Biochemist: The target is a bacterial CBS domain-containing protein: MRTAKDIMTSPAITIGPDADITEAAKILLDRDINGLPVVDDSGRVVGIICQSDLVRMQKSLPIPSLFTLLDGFVPLSTTALLETEVKRIAASKVADAMTRKVEFISPDTGVDIIATLMVDKQFHTLPVVDQGRLVGVVGKRDILRTLLPR

The starting nanobody, numbered sequentially along its chain, is: QVQLVESGGGLVQAGGSLRLSCAVSGRILSSSVMGWFRQAPGKEREFVATIRWGGSSTLYADSVKGRFTISRDTAKNMVFLQMNSLKIEDTALYYCAVRPYLLYPPRLTPDAYDYWGQGTQVTVSS

Folding the sequences together gives this model.
């Protein structure tokens, strides 16, 4: 039975809690990943920020997604109120948007359990933690690779 | 797009000191990791020191701990390497490098870095 350490992506791409959320969004898009472990200066996981967290922030905007803002395609006819909301979201920190109650798995967690967690709890990204420290991440692509012939 | 220009290399006697500078053009994200690497003739490029742009955490190769200090000046977009108590074995071409995101566990190998300068030569004579 394959376990998390056999399939995980390591080292994991991470982000600090004081980074701007536009930086998180850029990394998520550029690296084609669904979630980022948020790691403090001591190496502890303090949260996770996923595409869904960024979409949730978008609900306060009357026009295009936060991802459109990252590309710089905000219409010139944007109202002053919309411009204020866009600037507020762009200046928000990762700590303001991240999920703080993070579900962790261990390096020894079986792939069948990981798949069950992802389906049943709708997790897209699971941090792999060993002795309180991040050692990798498992995403849906890591699970899909287990279906490929060796 | 990030461009890096190193300076401050030169010839120095063993036991002496040099300060290397790396001027960084372009926007540096807080999640970036700045690093110094070196390559002696006939050897592979090796890690010397790293510093997080958005924080103060540093890492050093064992061979340079206590002698070298990495620092950065965010206002000037610069990274520095203060090299004290230089040894003949420190002779190398020194490179500044940037990774515009954090990796955990940290990866210190050259393949983990996206942008590189041209290098500055440090030569330590007896």
């Amino acid at each position: 039975m394959r376990t998390a350490k056999d399939i995980m992506t390591s080292p994991a791409i991470t982000i600090g809690p004081d980074a701007d959320i536009t930086e998180a969004a850029k990394i998520l898009l550029d690296r084609d990943i669904n979630g980022l472990p948020v790691v403090d200066d001591s190496g502890r996981v303090v949260g996770i920020i996923c595409q869904s967290d960024l979409v949730r922030m978008q609900k306060s905007l009357p026009i295009p997604s936060l991802f459109t803002l990252l590309d710089g395609f905000v219409p010139l006819s944007t109202t002053a109120l919309l411009e204020t909301e866009v600037k507020r979201i762009a200046a928000s920190k990762v700590a303001d948007a991240m999920t703080r109650k993070v579900e962790f798995i261990s390096p020894d967690t079986g792939v069948d359990i990981i798949a069950t967690l992802m389906v049943d709890k709708q997790f897209h990204t699971l941090p792999v933690v060993d002795q309180g420290r991040l050692v990798g991440v498992v995403g849906k692509r890591d699970i899909l690779r287990t279906l490929l012939p060796r | 797009q990030v461009q890096l220009v190193e300076s401050g290399g030169g010839l120095v006697q063993a036991g002496g000191s040099l300060r290397l500078s790396c001027a960084v053009s372009g926007r540096i994200l807080s999640s970036s990791v700045m690093g110094w690497f070196r390559q002696a003739p006939g050897k592979e490029r090796e890690f010397v020191a790293t510093i997080r742009w958005g924080g103060s955490s540093t890492l050093y190769a064992d061979s340079v701990k206590g002698r070298f200090t990495i620092s950065r000046d965010t206002a000037k977009n610069m990274v520095f390497l203060q090299m004290n108590s230089l040894k003949i074995e420190d002779t190398a071409l020194y490179y500044c490098a940037v990774r515009p995101y954090l990796l955990y566990p940290p990866r210190l190998t050259p393949d983990a870095y996206d942008y590189w300068g041209q290098g500055t030569q440090v030569t330590v004579s007896s």

Structural biologist: Every structure and binding outcome here is a computed prediction, not a laboratory measurement.

Biochemist: What does Ser31Met/Arg52Gln do to the nanobody?

Structural biologist: It scores far below the starting design, with no reliable pose. Ser31 in CDR1 hydrogen-bonds to target Glu23 through both backbone and side chain, while Arg52 in CDR2 forms a salt bridge with target Asp41. Methionine lacks the hydroxyl and glutamine the charge, so either could be responsible.

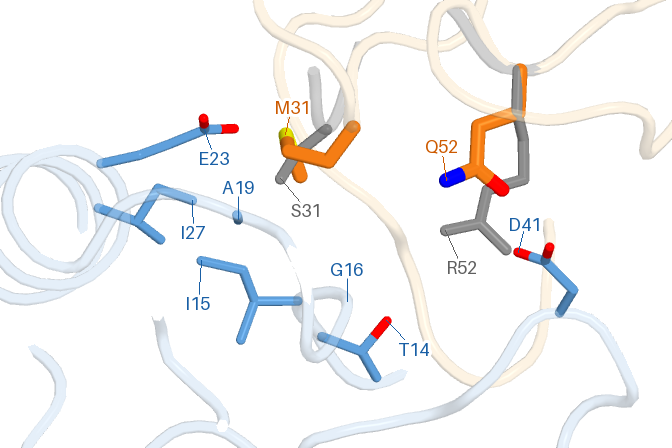
Ser31Met/Arg52Gln overlaid on the starting pose near target Glu23 and Asp41, with old side chains gray, new ones orange and target residues blue. Dashes in these pictures mark polar contacts in a single prediction; the text goes by what most predictions agree on, which may be fewer bonds.

Biochemist: How about Leu29Phe/Tyr104Ala?

Structural biologist: Predicted binding is stronger, making this the current lead. In CDR1, Phe29 keeps leucine's contact with target Glu23 and also reaches Lys26, on the same helix. In CDR3, Ala104 gives up tyrosine's contact with target Gly43 but retains the packing against Leu134 and the backbone hydrogen bond to Ala12. The tyrosine ring seems dispensable, though neither substitution can be credited alone.

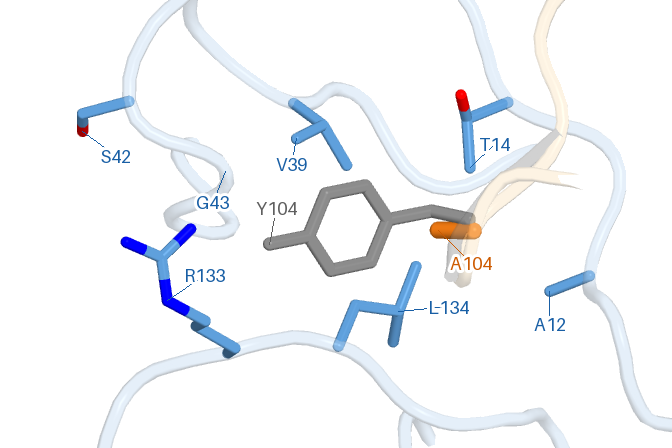
Tyr104Ala beside target Ala12, Gly43 and Leu134.

Biochemist: What happens with Ser31Arg/Leu102Ser?

Structural biologist: Computed binding goes down sharply, and the nanobody's placement becomes uncertain. Arginine could in principle pair with target Glu23, but may be too long to replace serine there. Meanwhile, Leu102 in CDR3 loses the side chain that lies against target Thr14 and Ile15.

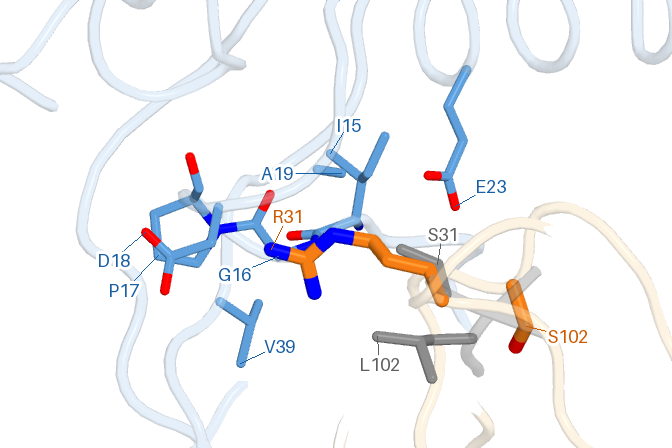
Ser31Arg/Leu102Ser overlaid on the current lead's pose, near target Ile15, Gly16 and Glu23.

Biochemist: And Pro105Lys by itself?

Structural biologist: That is predicted to destabilize the complex severely, leaving no trustworthy pose. Pro105 in CDR3 rests against target Pro11 and Val135. A flexible, charged lysine probably suits this nonpolar patch poorly, and it cannot restrain the loop as proline does.

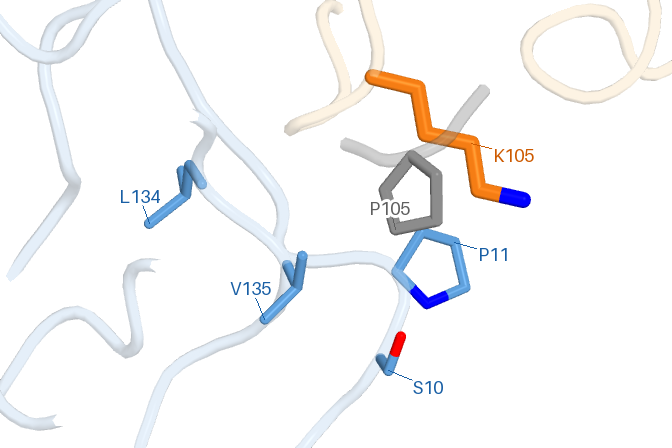
Pro105Lys near target Pro11 and Val135.

Biochemist: How does Ser31Tyr/Ser32Gly compare?

Structural biologist: It scores far below the current lead, again without a dependable pose. Tyrosine has a hydroxyl, but holds it much farther out than the serine that bonds to target Glu23. Ser32 only grazes that glutamate, although glycine could loosen CDR1.

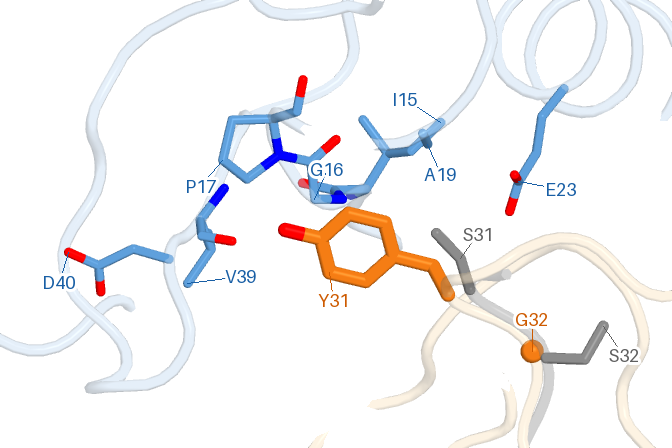
Ser31Tyr/Ser32Gly overlaid on the current lead's pose, near target Ala19 and Glu23.

Biochemist: What about Arg52Lys/Gly55Trp, both in CDR2?

Structural biologist: Computed binding goes up, and this mutant becomes the current lead. Lys52 preserves the salt bridge to target Asp41 and adds a hydrogen bond to its backbone. Where glycine made no lasting contact, Trp55 covers target Gly16, Asp40 and Asp41. The binder's Ser57 also gains a hydrogen bond to Asp41. The broad ring and added polar contacts plausibly work together.

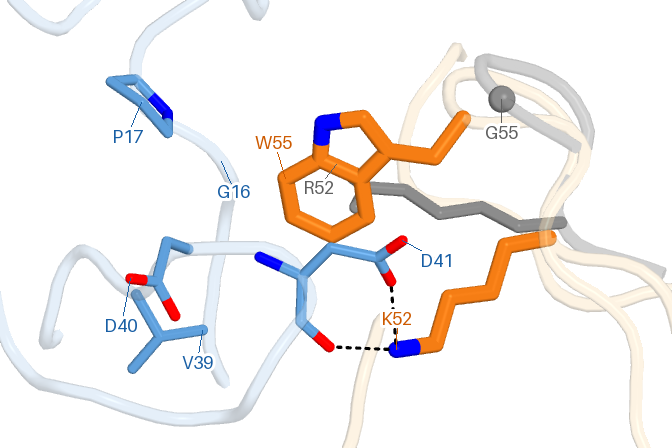
Arg52Lys/Gly55Trp beside target Gly16, Asp40 and Asp41.

Biochemist: Where does Ser31Asn/Arg107Phe land?

Structural biologist: Predicted binding is much weaker, and no convincing pose emerges. Asparagine is polar, but may not reproduce serine's geometry at target Glu23. Phenylalanine replaces a CDR3 arginine that lies against target Pro11, so the cause remains ambiguous.

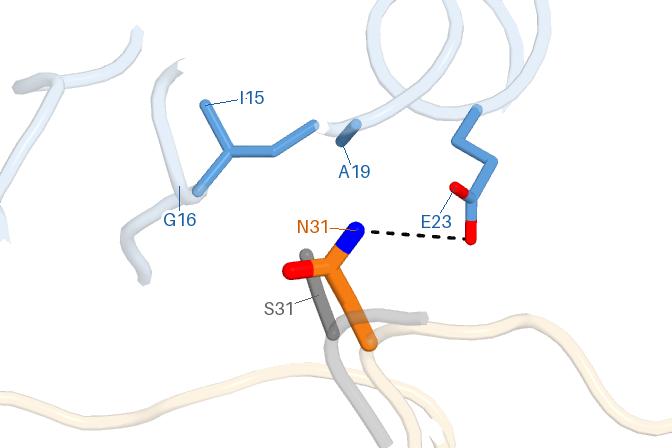
Ser31Asn near target Gly16 and Glu23.

Biochemist: And Arg107Gln alone?

Structural biologist: It scores above the current lead and takes its place. Glutamine packs against target Pro11 as arginine does, so that contact evidently needs no positive charge. Over in CDR1, Arg27 gains a salt bridge with target Asp20, and Ser31 a hydrogen bond to the backbone of target Gly16. The benefit may therefore be indirect.

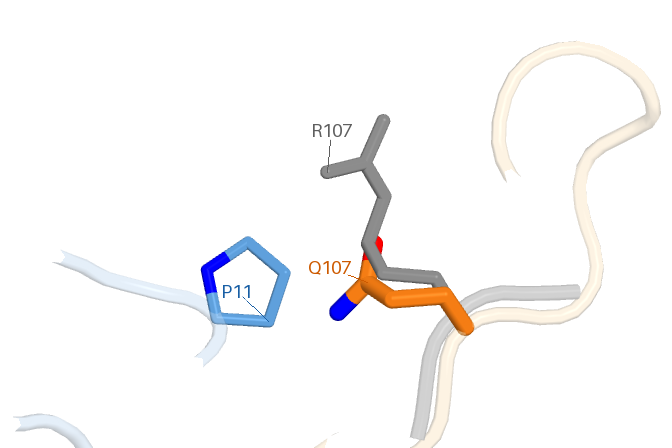
Arg107Gln beside target Pro11.

Biochemist: What does Ser57Arg do?

Structural biologist: Computed binding goes down. Arg57 replaces serine's hydrogen bond to target Asp41 with packing and a salt bridge, but the binder's Lys52 loses its bond to that residue's backbone. A second long cation may disturb an aspartate that already has a partner.

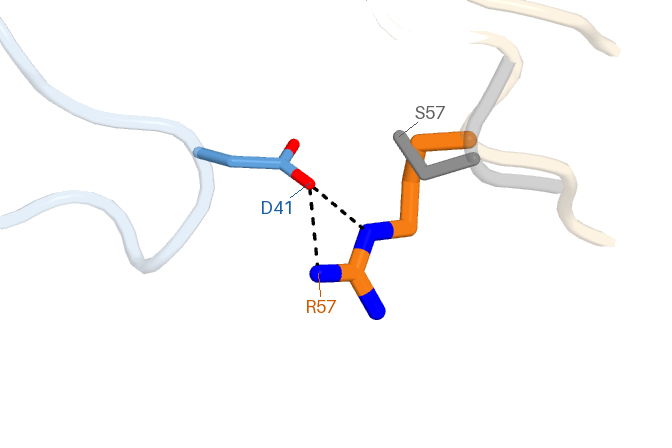
Ser57Arg beside target Asp41.

Biochemist: How does Ala104Tyr/Thr109Glu fare?

Structural biologist: Predicted binding is weaker. The restored tyrosine keeps alanine's contacts, adds packing against target Thr14, Val39, Ser42 and Gly43, and hydrogen-bonds to the backbone of Asp41. Position 109 in CDR3 has no persistent target contact with either residue. The contacts don't explain the decline, and either substitution could cause it.

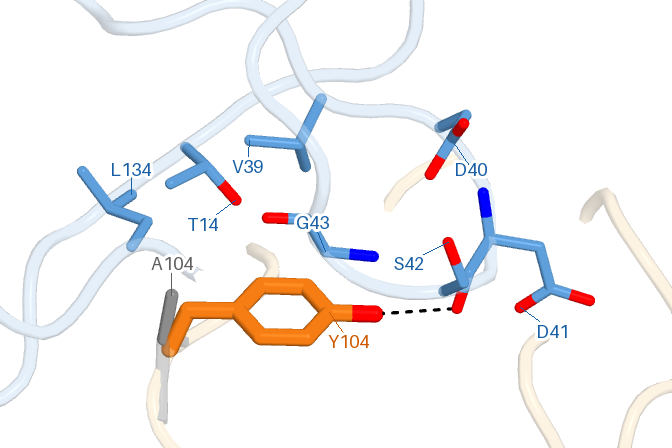
Ala104Tyr among target Thr14, Val39, Asp41 and Leu134.

Biochemist: What about Trp55Ser/Leu102Pro?

Structural biologist: The pair is predicted to destabilize the complex greatly. Pro102 retains leucine's packing against target Thr14 and Ile15 and a backbone hydrogen bond to Thr14. Ser55, however, merely brushes target Asp41, leaving tryptophan's patch uncovered. The binder's Arg27 loses its salt bridge, and Ser31 and Lys52 their bonds to the target backbone. Losing the ring looks the likelier cause, though proline may contribute.

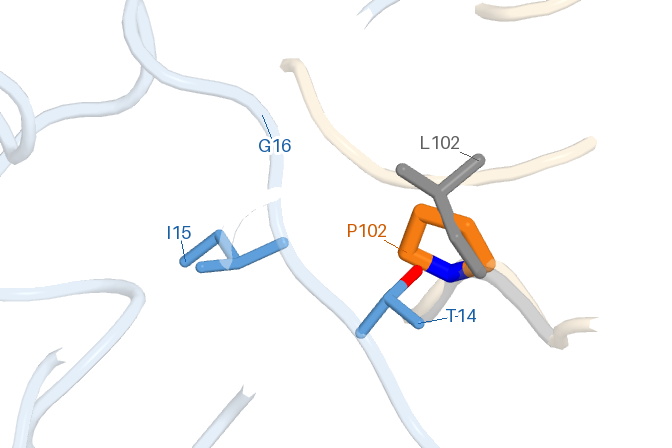
Leu102Pro beside target Thr14 and Ile15.

Biochemist: And Trp55Leu/Tyr101Ser?

Structural biologist: It scores far below the current lead, with the pose unresolved. Tyr101 in CDR3 lies against target Ile13 and Arg31 and hydrogen-bonds to that arginine, a reach serine lacks. Leucine also offers less flat surface than Trp55. Both losses could matter.

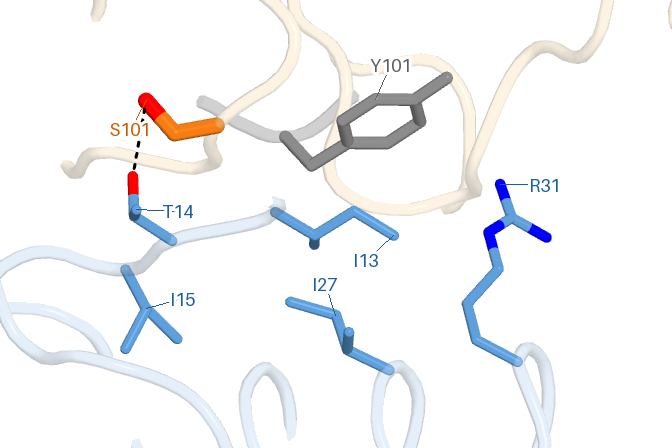
Tyr101Ser near target Ile13, Ile27 and Arg31.

Biochemist: What happens with Pro105Val?

Structural biologist: Computed binding drops steeply. Valine loses proline's packing against target Pro11 and Val135 and only skims Leu134, while the binder's Ser31 loses its bond to target Gly16. Since valine is nonpolar too, proline's shape or backbone restraint probably matters beyond hydrophobicity.

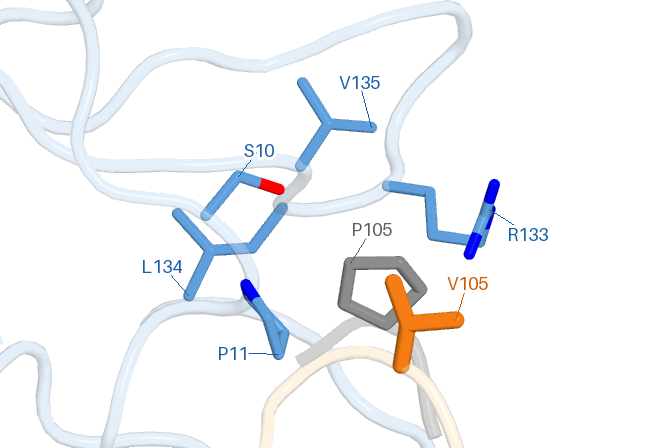
Pro105Val near target Pro11, Leu134 and Val135.

Biochemist: How about Leu103Tyr, also in CDR3?

Structural biologist: Predicted binding is weaker. Tyrosine touches the same target residues as leucine, Pro11 and Ile13, but other contacts shift. The binder's Tyr101 gains packing against target Ile27 and Leu102 another hydrogen bond to Thr14, while the links to target Asp20, Gly16 and the hydrogen bond to Arg31 disappear. The larger ring may nudge the nanobody into a less favorable fit.

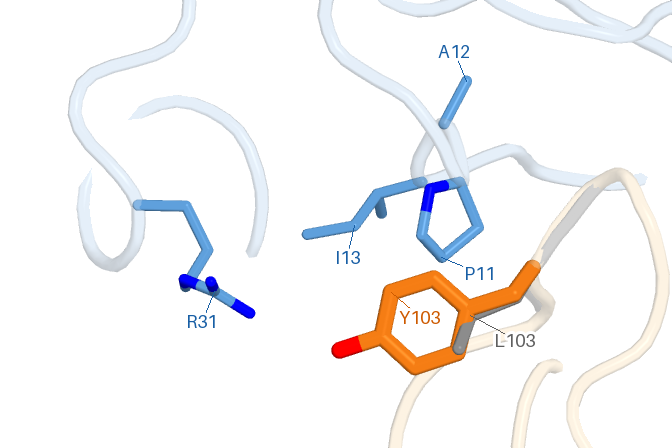
Leu103Tyr beside target Pro11 and Ile13.

Biochemist: What does Arg99Gln/Asp111Glu give?

Structural biologist: It is predicted to stabilize the complex and becomes the current lead. Neither CDR3 position steadily touches the target, before or after. Tyr101 gains packing against target Ile27, and Leu102 another backbone hydrogen bond to target Thr14. Lost are the salt bridges from binder Arg27 and Asp114 to target Asp20 and Arg31, respectively, and Tyr101's hydrogen bond to Arg31. Similar shifts accompany Leu103Tyr, so these contacts don't account for the gain.

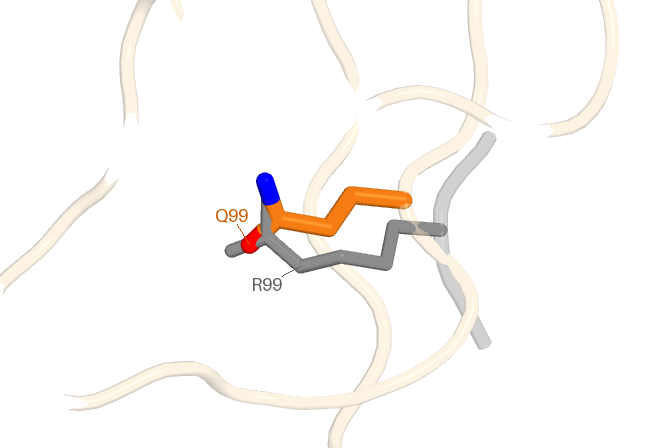
Arg99Gln, with no target residue close enough to be drawn.

Biochemist: And Trp55Asp?

Structural biologist: Predicted binding is far weaker. The ring's packing against target Gly16, Asp40 and Asp41 gives way to a negative charge close to Asp41, and the binder's Lys52 and Ser57 lose their hydrogen bonds there. Repulsion probably compounds the loss of surface.

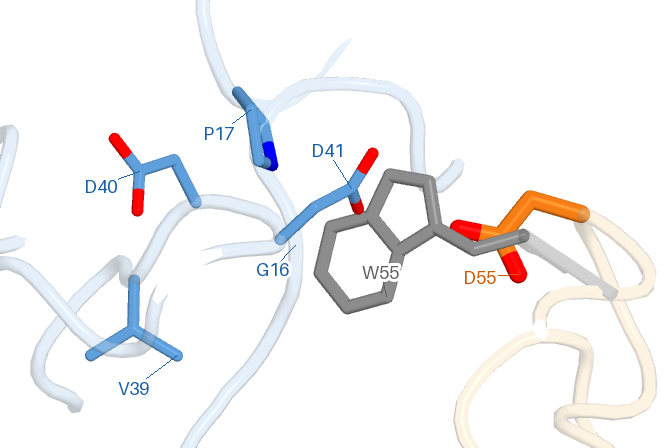
Trp55Asp near target Gly16, Asp40 and Asp41.

Biochemist: How does Leu102Ser do on its own?

Structural biologist: It scores below the current lead. Serine keeps the backbone-to-backbone hydrogen bond with target Thr14 but loses the additional one, so leucine may help position the main chain. The milder decline suggests that Ser31Arg contributes to the earlier double mutant's collapse, although the backgrounds differ.

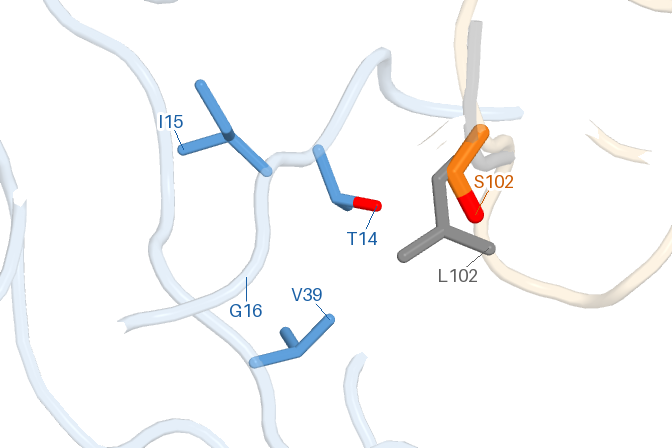
Leu102Ser beside target Thr14 and Ile15.

Biochemist: What about Trp55Phe/Pro105Gln?

Structural biologist: Computed binding goes down a long way. Phe55 covers tryptophan's patch plus target Pro17, and the binder's Ser56 and Ser57 gain hydrogen bonds to target Asp41. Gln105 trades proline's packing against target Pro11 and Val135 for a hydrogen bond to the backbone of Leu134, and the binder's Gln107 also leaves Pro11. Given the other Pro105 mutants, losing proline is the likelier cause.

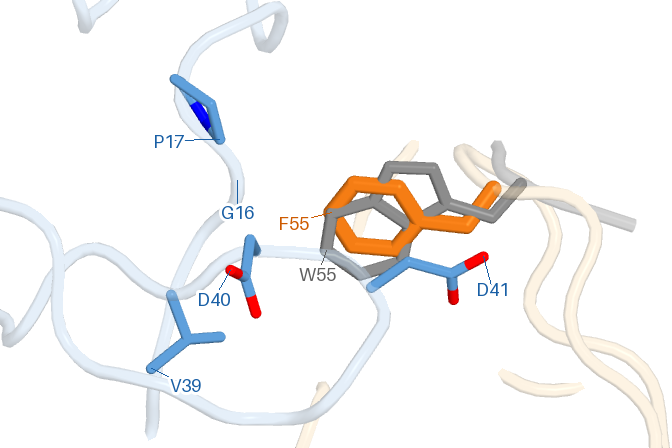
Trp55Phe beside target Gly16, Pro17, Asp40 and Asp41.

Biochemist: Which design comes out best overall?

Structural biologist: The one carrying Leu29Phe/Arg52Lys/Gly55Trp/Arg99Gln/Tyr104Ala/Arg107Gln/Asp111Glu. It scores far above the starting design, with a confidently predicted interface.

Its sequence is: QVQLVESGGGLVQAGGSLRLSCAVSGRIFSSSVMGWFRQAPGKEREFVATIKWGWSSTLYADSVKGRFTISRDTAKNMVFLQMNSLKIEDTALYYCAVQPYLLAPPQLTPEAYDYWGQGTQVTVSS

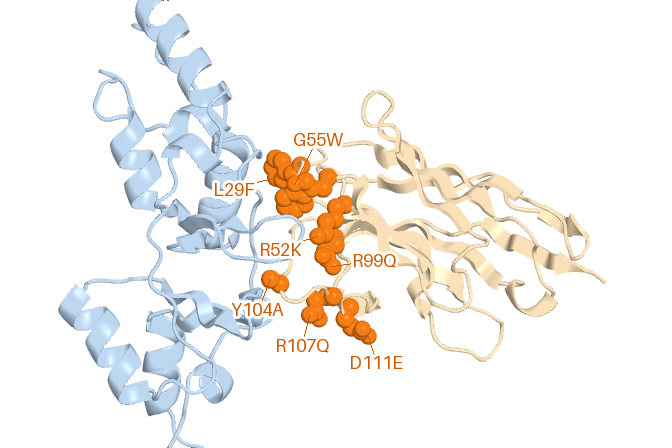
The final complex, with the target pale blue, the binder pale orange and side chains that differ from the start as orange spheres.

Biochemist: So what does this target want from a binder?

Structural biologist: The predictions favor a CDR3 whose backbone at 102 and 104 pairs with target Thr14 and Ala12. Around that, they favor Tyr101 against target Ile13, Ile27 and Arg31, leucine at 102 and 103, and especially Pro105 against target Pro11 and Val135. Alanine suffices at 104, and glutamine outscores arginine at 107.

In CDR2, they favor a broad aromatic ring at 55, with Lys52 and a small Ser57 bonding to target Asp41. In CDR1, the best design has Phe29 against the target helix and serines at 30 and 31 bonding to target Glu23. Every mutant replacing Ser31 scores far lower, though each also carries another substitution.

The predictions argue against an acid at 55, arginine at 57, tyrosine at 103, serine at 102 and replacing Pro105. Extra contacts alone do not guarantee stronger predicted binding.